The target is formate dehydrogenase from Halieaceae.

Target sequence: MTTAGQTAHLVKMANQIALNFGERRDSKLAAQRTVQHLEKFWTPAMREQLSAYATSDGEALSPDLVQALAETPNTLR

Starting nanobody, numbered sequentially along the chain: QVQLVESGGGSVQAGGSLRLSCAASGQTLRNYDLGWFRQAPGKEREGVAALITRSGFAYYADSVKGRFTVSLDNAKNTVYLQMNSLKPEDTALYYCAALDTRKVGTSGSDDNLYWGQGTQVTVSA

Structure prediction before any mutation:
Amino acid sequence: MTTAGQTAHLVKMANQIALNFGERRDSKLAAQRTVQHLEKFWTPAMREQLSAYATSDGEALSPDLVQALAETPNTLR
Amino acid sequence: QVQLVESGGGSVQAGGSLRLSCAASGQTLRNYDLGWFRQAPGKEREGVAALITRSGFAYYADSVKGRFTVSLDNAKNTVYLQMNSLKPEDTALYYCAALDTRKVGTSGSDDNLYWGQGTQVTVSA
């Protein structure tokens, strides 16, 4: 899997997770729950790759998820 | 607090199947996001499957996609991991984990994540 292909897969998955936390009802809460979920369930490498995408392009991610990733102090560590 | 007990591990030959169980007590699992993790000796623990119980959405690590299936039986308060087409590299201690969804907003805390004791899976060539 190429790096671009893996990033696209992670982005799609993060958006799906946010939808399943009720993004249409409360997008900010869903984003917070998504980041908590990734913190506990994803590897540091996966989280770092998603955060790098969110910081650079970010357009395919939910806007509130982009913001929540930027606000989480342990996302890149 | 929720208590988790895994069972169903054992030894099988490559190509075989096992079903792991994680029985919960103390709390109903519908308030938790669920995961299966594994750790082989000398390696870091890795997530293999996750289930968002409220919606029923499940997702998997690429290394097990198509071979492993996570499911929840609410009546038995038990989460399962069906493992098919097992390979020697699946050999590990398997843990279930539950993340309390009612504690959203407590960043960096481990107080909302609960683990079982683990069950050993050994796959011989």

All structures here are modeled, so every effect on binding is a prediction, not a measurement.

Consider R54E/S55T/V104P/S107R, which is predicted to improve binding. In CDR2, R54 sits uncomfortably near the target's R25 and R33, and glutamate replaces that like-charge pairing with a salt bridge to R33. T55 keeps the serine's hydrogen bond to target N20. In CDR3, P104 gives up valine's contacts with target L29, Q32 and R33, while R107 reaches target P73 and N74. The charge reversal is the most appealing explanation, though it is not isolated. All four swaps carry forward into the parent, the best design so far.

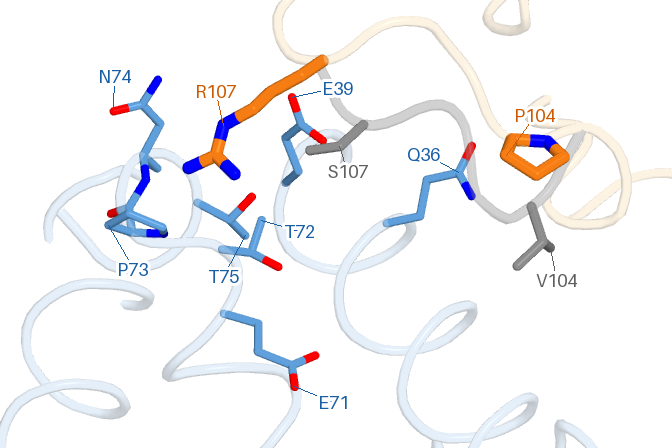
S107R and V104P near target Q36, P73 and N74, with old side chains gray, new ones orange and target residues blue. Only one of the repeated predictions is pictured each time, with dashes for its possible hydrogen bonds; some don't hold up in repeat predictions, and the text doesn't count them.

For T101N/K103L against the target, the prediction is favorable. T101 leans on target F21, whereas asparagine lies against target R33 and Q36 and hydrogen-bonds to both. Its amide can donate and accept, which suits this polar stretch of helix. K103 only grazes Q36, but L103 bonds to it through the backbone. The loop seems better seated overall, since binder L99 now meets Q36 and P104 meets target L29 and Q32. This variant becomes the parent.

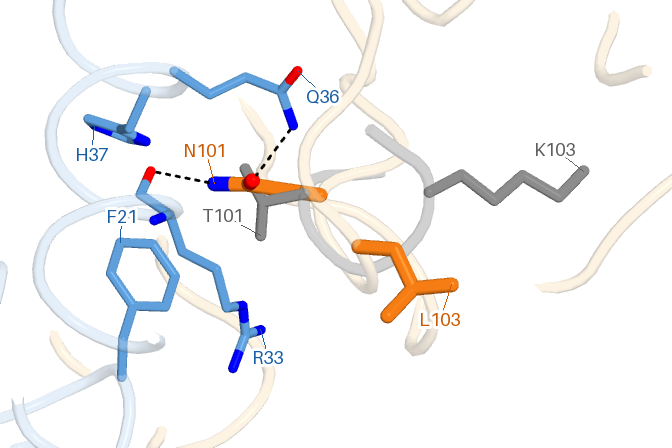
T101N and K103L beside target F21, R33, Q36 and H37.

It would seem that N101T/R107S leaves predicted affinity lower. Both swaps restore starting residues. T101 still bonds to target R33, but it lacks asparagine's hold on Q36, and binder L99 and L103 lose Q36 too. S107 merely brushes target P73, where the arginine rested. Threonine probably cannot span R33 and Q36 as the amide does, and the parent stays.

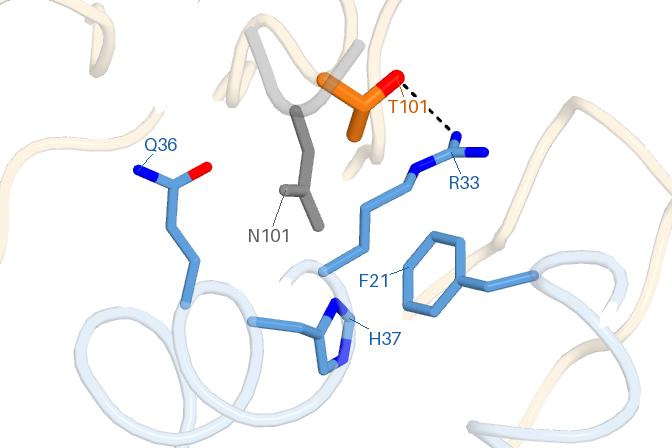
N101T with target F21, R33, Q36 and H37.

Binding was modeled for F57L/Y59M, which hurts it severely. In the parent's CDR2, F57 lies over target Q16 and N20, while Y59 covers target M13, I17 and H37 and hydrogen-bonds to H37 and W42. The variant cannot be placed reliably, so its contacts are unknown. Neither replacement offers a flat ring, and methionine has no hydroxyl, which may explain the loss.

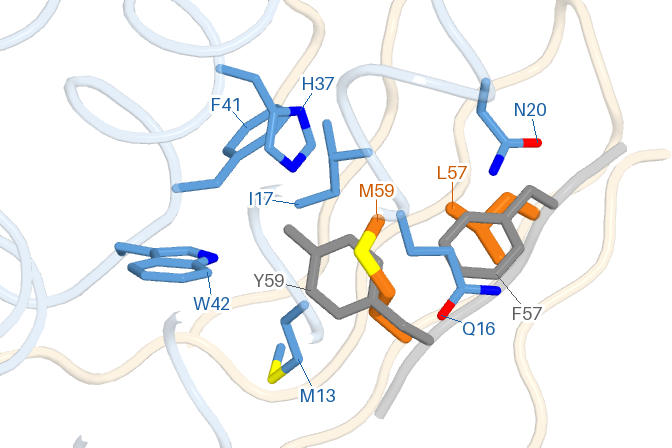
F57L and Y59M with target M13, Q16, I17, N20, H37 and W42.

A50D/R102L appears to impair predicted binding badly, leaving no trustworthy pose. A50 in CDR2 normally sits against target F41, while R102 in CDR3 hardly meets target R33. I suspect the aspartate, because burying a carboxylate against a phenyl ring is costly, but the pair does not separate the two effects.

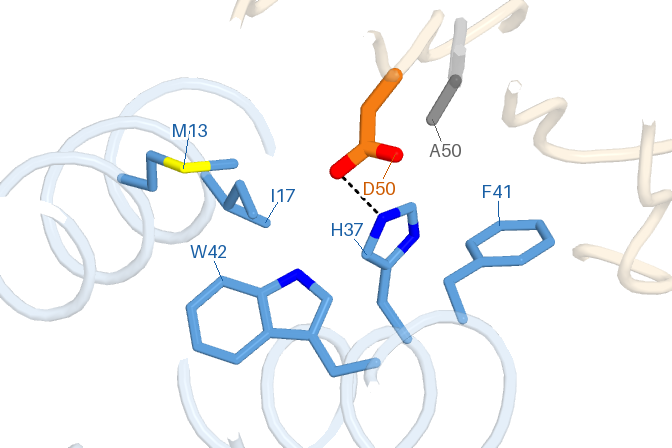
A50D with target I17, H37, F41 and W42.

N101L/R107G likely disfavors complex formation, by a wide computed margin. Leucine touches target F21 and Q36 but makes none of asparagine's hydrogen bonds, and glycine leaves target P73 uncovered. The changes spread beyond CDR3: binder D33 loses its packing against target H37 and F41, and E54 loses its bridge to R33. Nonpolar contact at 101 looks like a poor trade for the amide.

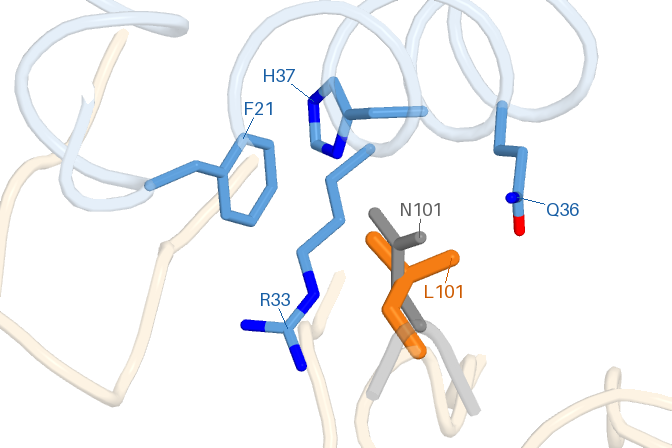
N101L beside target F21, R33, Q36 and H37.

Consider L99D/L103N, which tends to weaken modeled binding. L99, at the start of CDR3, fits against target Q36, K40 and F41. Aspartate keeps the latter two and forms a salt bridge with K40, but N103 has no stable partner, and binder D33 loses target H37 and F41. The new bridge does not make up the deficit, perhaps because a charge is unwelcome so near F41.

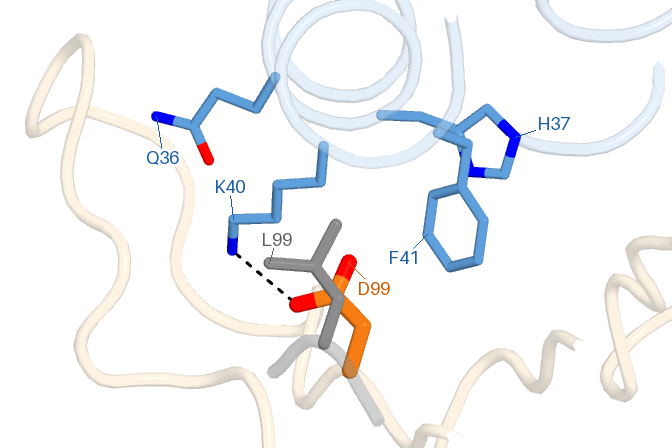
L99D with target Q36, H37, K40 and F41.

With N101L/S109P, the computed effect is strongly unfavorable. P109 preserves serine's backbone hydrogen bond to target K40. L101 lies against target F21, R33 and Q36 without bonding to them, and once again binder E54 loses R33 and binder D33 loses its packing with H37. That this pattern follows leucine alongside different companion swaps points toward position 101.

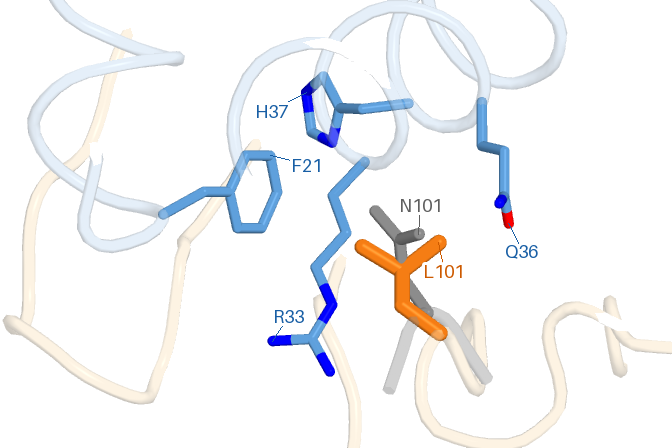
N101L among target F21, R33, Q36 and H37.

It would seem that L34Y/L103S/G108Q/L113W leaves expected affinity far lower. In the parent, L34 in CDR1 skims target F41, the backbones of L103 and G108 bond to target Q36 and E39, and L113 rests against target K40. Three of the swaps add bulk, so crowding is plausible, but the modeled placement is too uncertain to identify a cause.

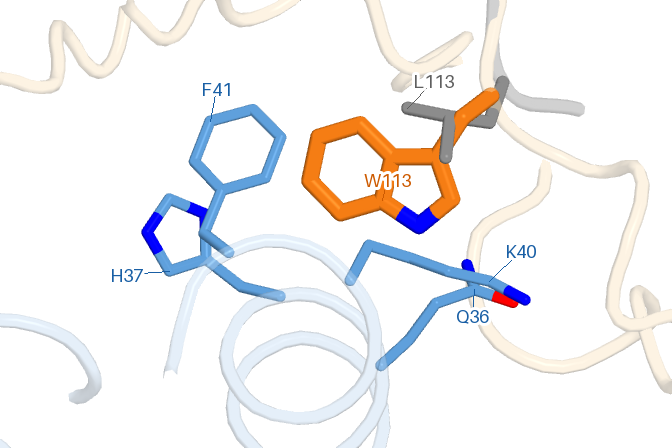
L113W, laid onto the parent's pose, with target Q36, H37, K40 and F41.

Binding was computed for Y59F/R107P/G108S/S109T, which hurts it greatly. F59 keeps the ring against target M13, I17 and H37, but without the hydroxyl it cannot bond to H37 or W42. In CDR3, P107 leaves target P73, and S108 and T109 lose the backbone bonds to target E39 and K40. Binder D33 also lets go of H37. Keeping the ring is not enough here, though the damage may come from either loop.

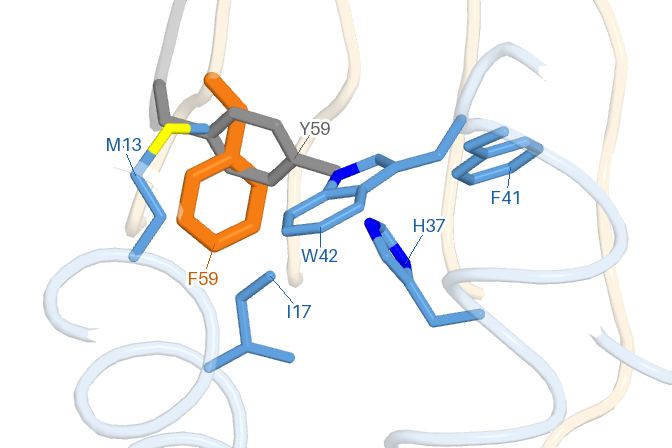
Y59F with target M13, I17, H37, F41 and W42.

Y59F/G105R/D110M/L113Y appears to impair modeled binding drastically. Besides removing the hydroxyl at 59, it puts a long side chain on G105, whose backbone bonds to target Q36. It also removes the charge that pairs D110 with target K40, and enlarges L113 beside that lysine. No dependable complex emerges, so any of these could be responsible.

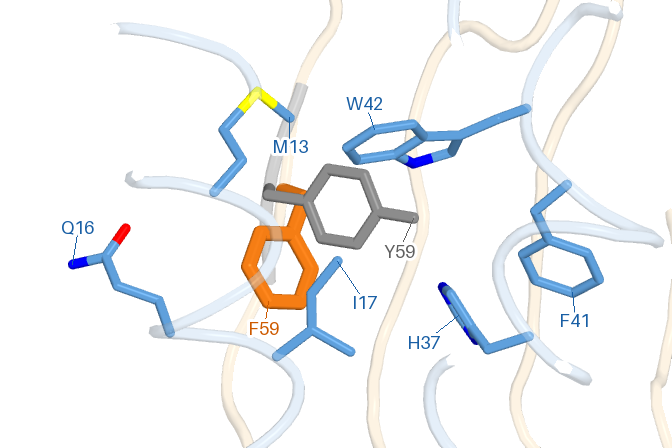
Y59F, superposed on the parent's pose, with target M13, I17, H37 and W42.

I52D/F57S/N101E/G105K likely disfavors complex formation heavily, and the prediction settles on no convincing arrangement. I52 normally nestles among target I17, N20 and F21, a largely greasy site ill suited to aspartate. Serine strips away the ring over target Q16 and N20, glutamate cannot donate hydrogen bonds as the N101 amide does, and lysine may crowd the approach to target Q36.

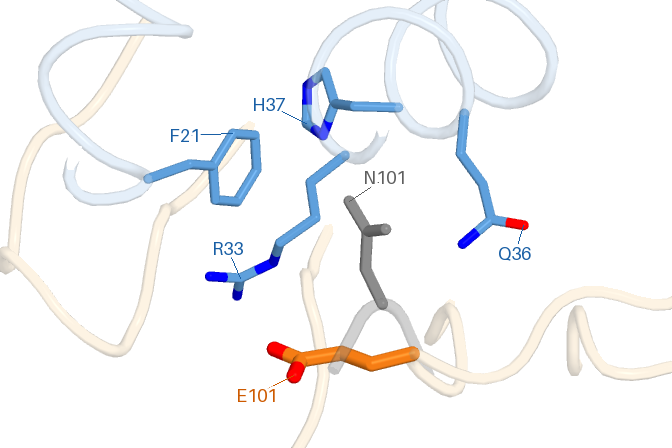
N101E, set onto the parent's pose, with target F21, R33, Q36 and H37.

Consider Y59V/D100E/G108L/D110V, which is expected to worsen binding sharply. The valines remove both the tyrosine that bonds to target H37 and W42 and the aspartate that pairs with target K40. Leucine replaces the glycine at target E39, while D100 has only a glancing contact with Q36 to lose. The pose is unreliable, so lost polar anchoring is only a reasonable guess.

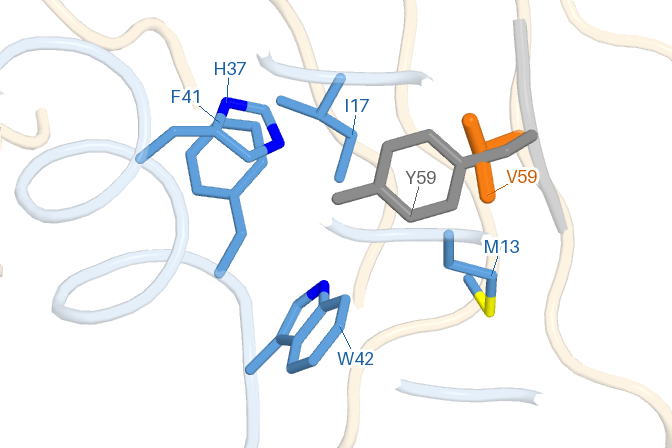
Y59V, overlaid on the parent's pose, with target M13, I17, H37 and W42.

For R102L/G108L, the modeled effect is unfavorable. Position 102 stays at the fringe of target R33. L108 finds target Q36 but loses glycine's backbone bond to E39, while binder L103 and G105 lose their bonds to Q36 and R107 leaves target P73. Glycine may permit a turn that leucine resists. The milder penalty than with A50D/R102L also strengthens the suspicion against A50D.

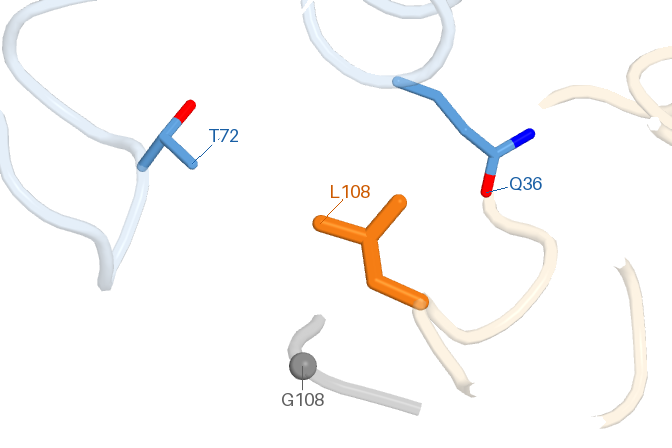
G108L near target Q36 and T72, with the parent laid onto the variant's pose.

It would seem that E54D/L103F leaves predicted affinity about where it was. In the parent, E54 bridges target R25 as well as R33, and the shorter aspartate keeps only R33. F103 makes no lasting contact, binder G105 loses target Q36 and R107 loses target P73, while P104 gains R33. Those lost contacts may therefore be individually dispensable. With no clear gain, the parent is kept.

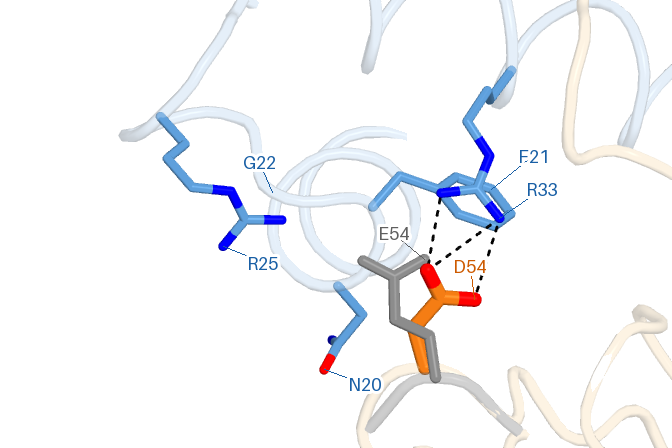
E54D with target N20, F21, R25 and R33.

Binding was predicted for L34F/R107S, which hurts it. F34 remains as peripheral to target F41 as the leucine was. S107 trades arginine's contact with target P73 for a hydrogen bond to target E39, while binder A50 loses F41 and L103 loses Q36. Since the P73 contact seems expendable, a disturbance around F41 may matter more, but the contacts do not settle it.

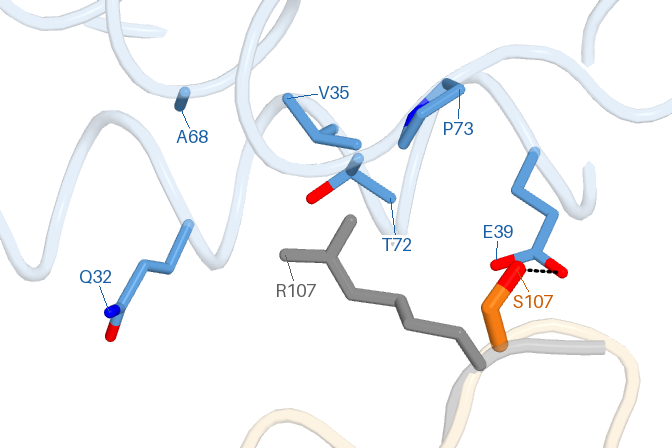
R107S with target E39, T72 and P73.

E54P/P104R/G108N/S109T appears to impair computed binding. Proline at 54 forfeits the salt bridges to target R25 and R33, and R104 finds nothing to replace the contacts with target L29 and Q32. N108 and T109 lose the backbone bonds to target E39 and K40, and binder L103, G105 and N112 all stop bonding to Q36. A new contact between binder I52 and target H37 evidently cannot offset this.

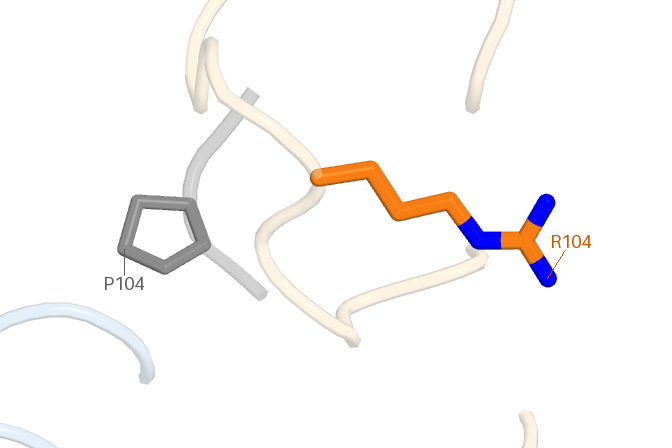
P104R, with the parent laid onto the variant's pose and no target residue close enough to draw.

The best design is thus the second variant, carrying R54E/S55T/T101N/K103L/V104P/S107R. It is predicted to bind far better than the starting nanobody, with a confidently modeled interface.

Final sequence: QVQLVESGGGSVQAGGSLRLSCAASGQTLRNYDLGWFRQAPGKEREGVAALITETGFAYYADSVKGRFTVSLDNAKNTVYLQMNSLKPEDTALYYCAALDNRLPGTRGSDDNLYWGQGTQVTVSA

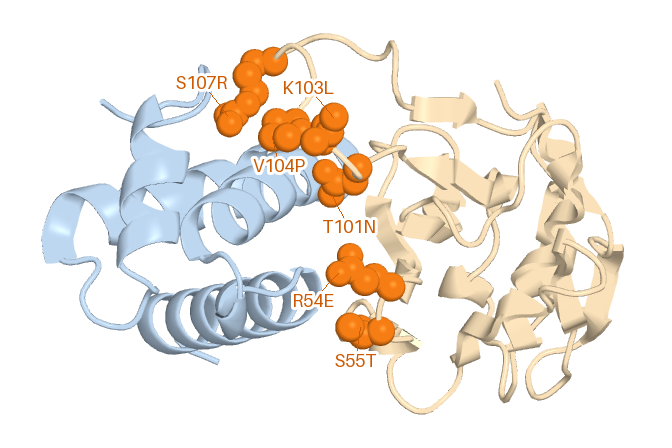
The whole final complex, with the target pale blue, the binder pale orange and side chains that differ from the start as orange spheres.

The predictions favor a binder that covers the target's hydrophobic patch of M13, I17, F21 and F41 while satisfying the polar groups around it. That means a small residue at binder position 50, aliphatic side chains at 52 and 99, and a ring at 57. Tyrosine at 59 supplies both a ring and a hydroxyl for target H37 and W42. Binder D33 and F37, never varied, also meet this patch.

Around the patch, the models favor an acid at binder 54 facing target R25 and R33, where glutamate or aspartate seems to serve, and D110 opposite target K40. Asparagine at 101 looks best suited to target R33 and Q36, and glycines at 105 and 108 appear to let CDR3 bring its backbone to Q36 and E39. Arginine at 107 fares better than the alternatives, for uncertain reasons, while 103 tolerates leucine or phenylalanine.

The predictions argue against positive charge at 54, carboxylates at 50, 52 or 99, leucine at 101, loss of the tyrosine at 59, and bulk on the CDR3 glycines. Because every swap came in company, these preferences remain inferences from combinations.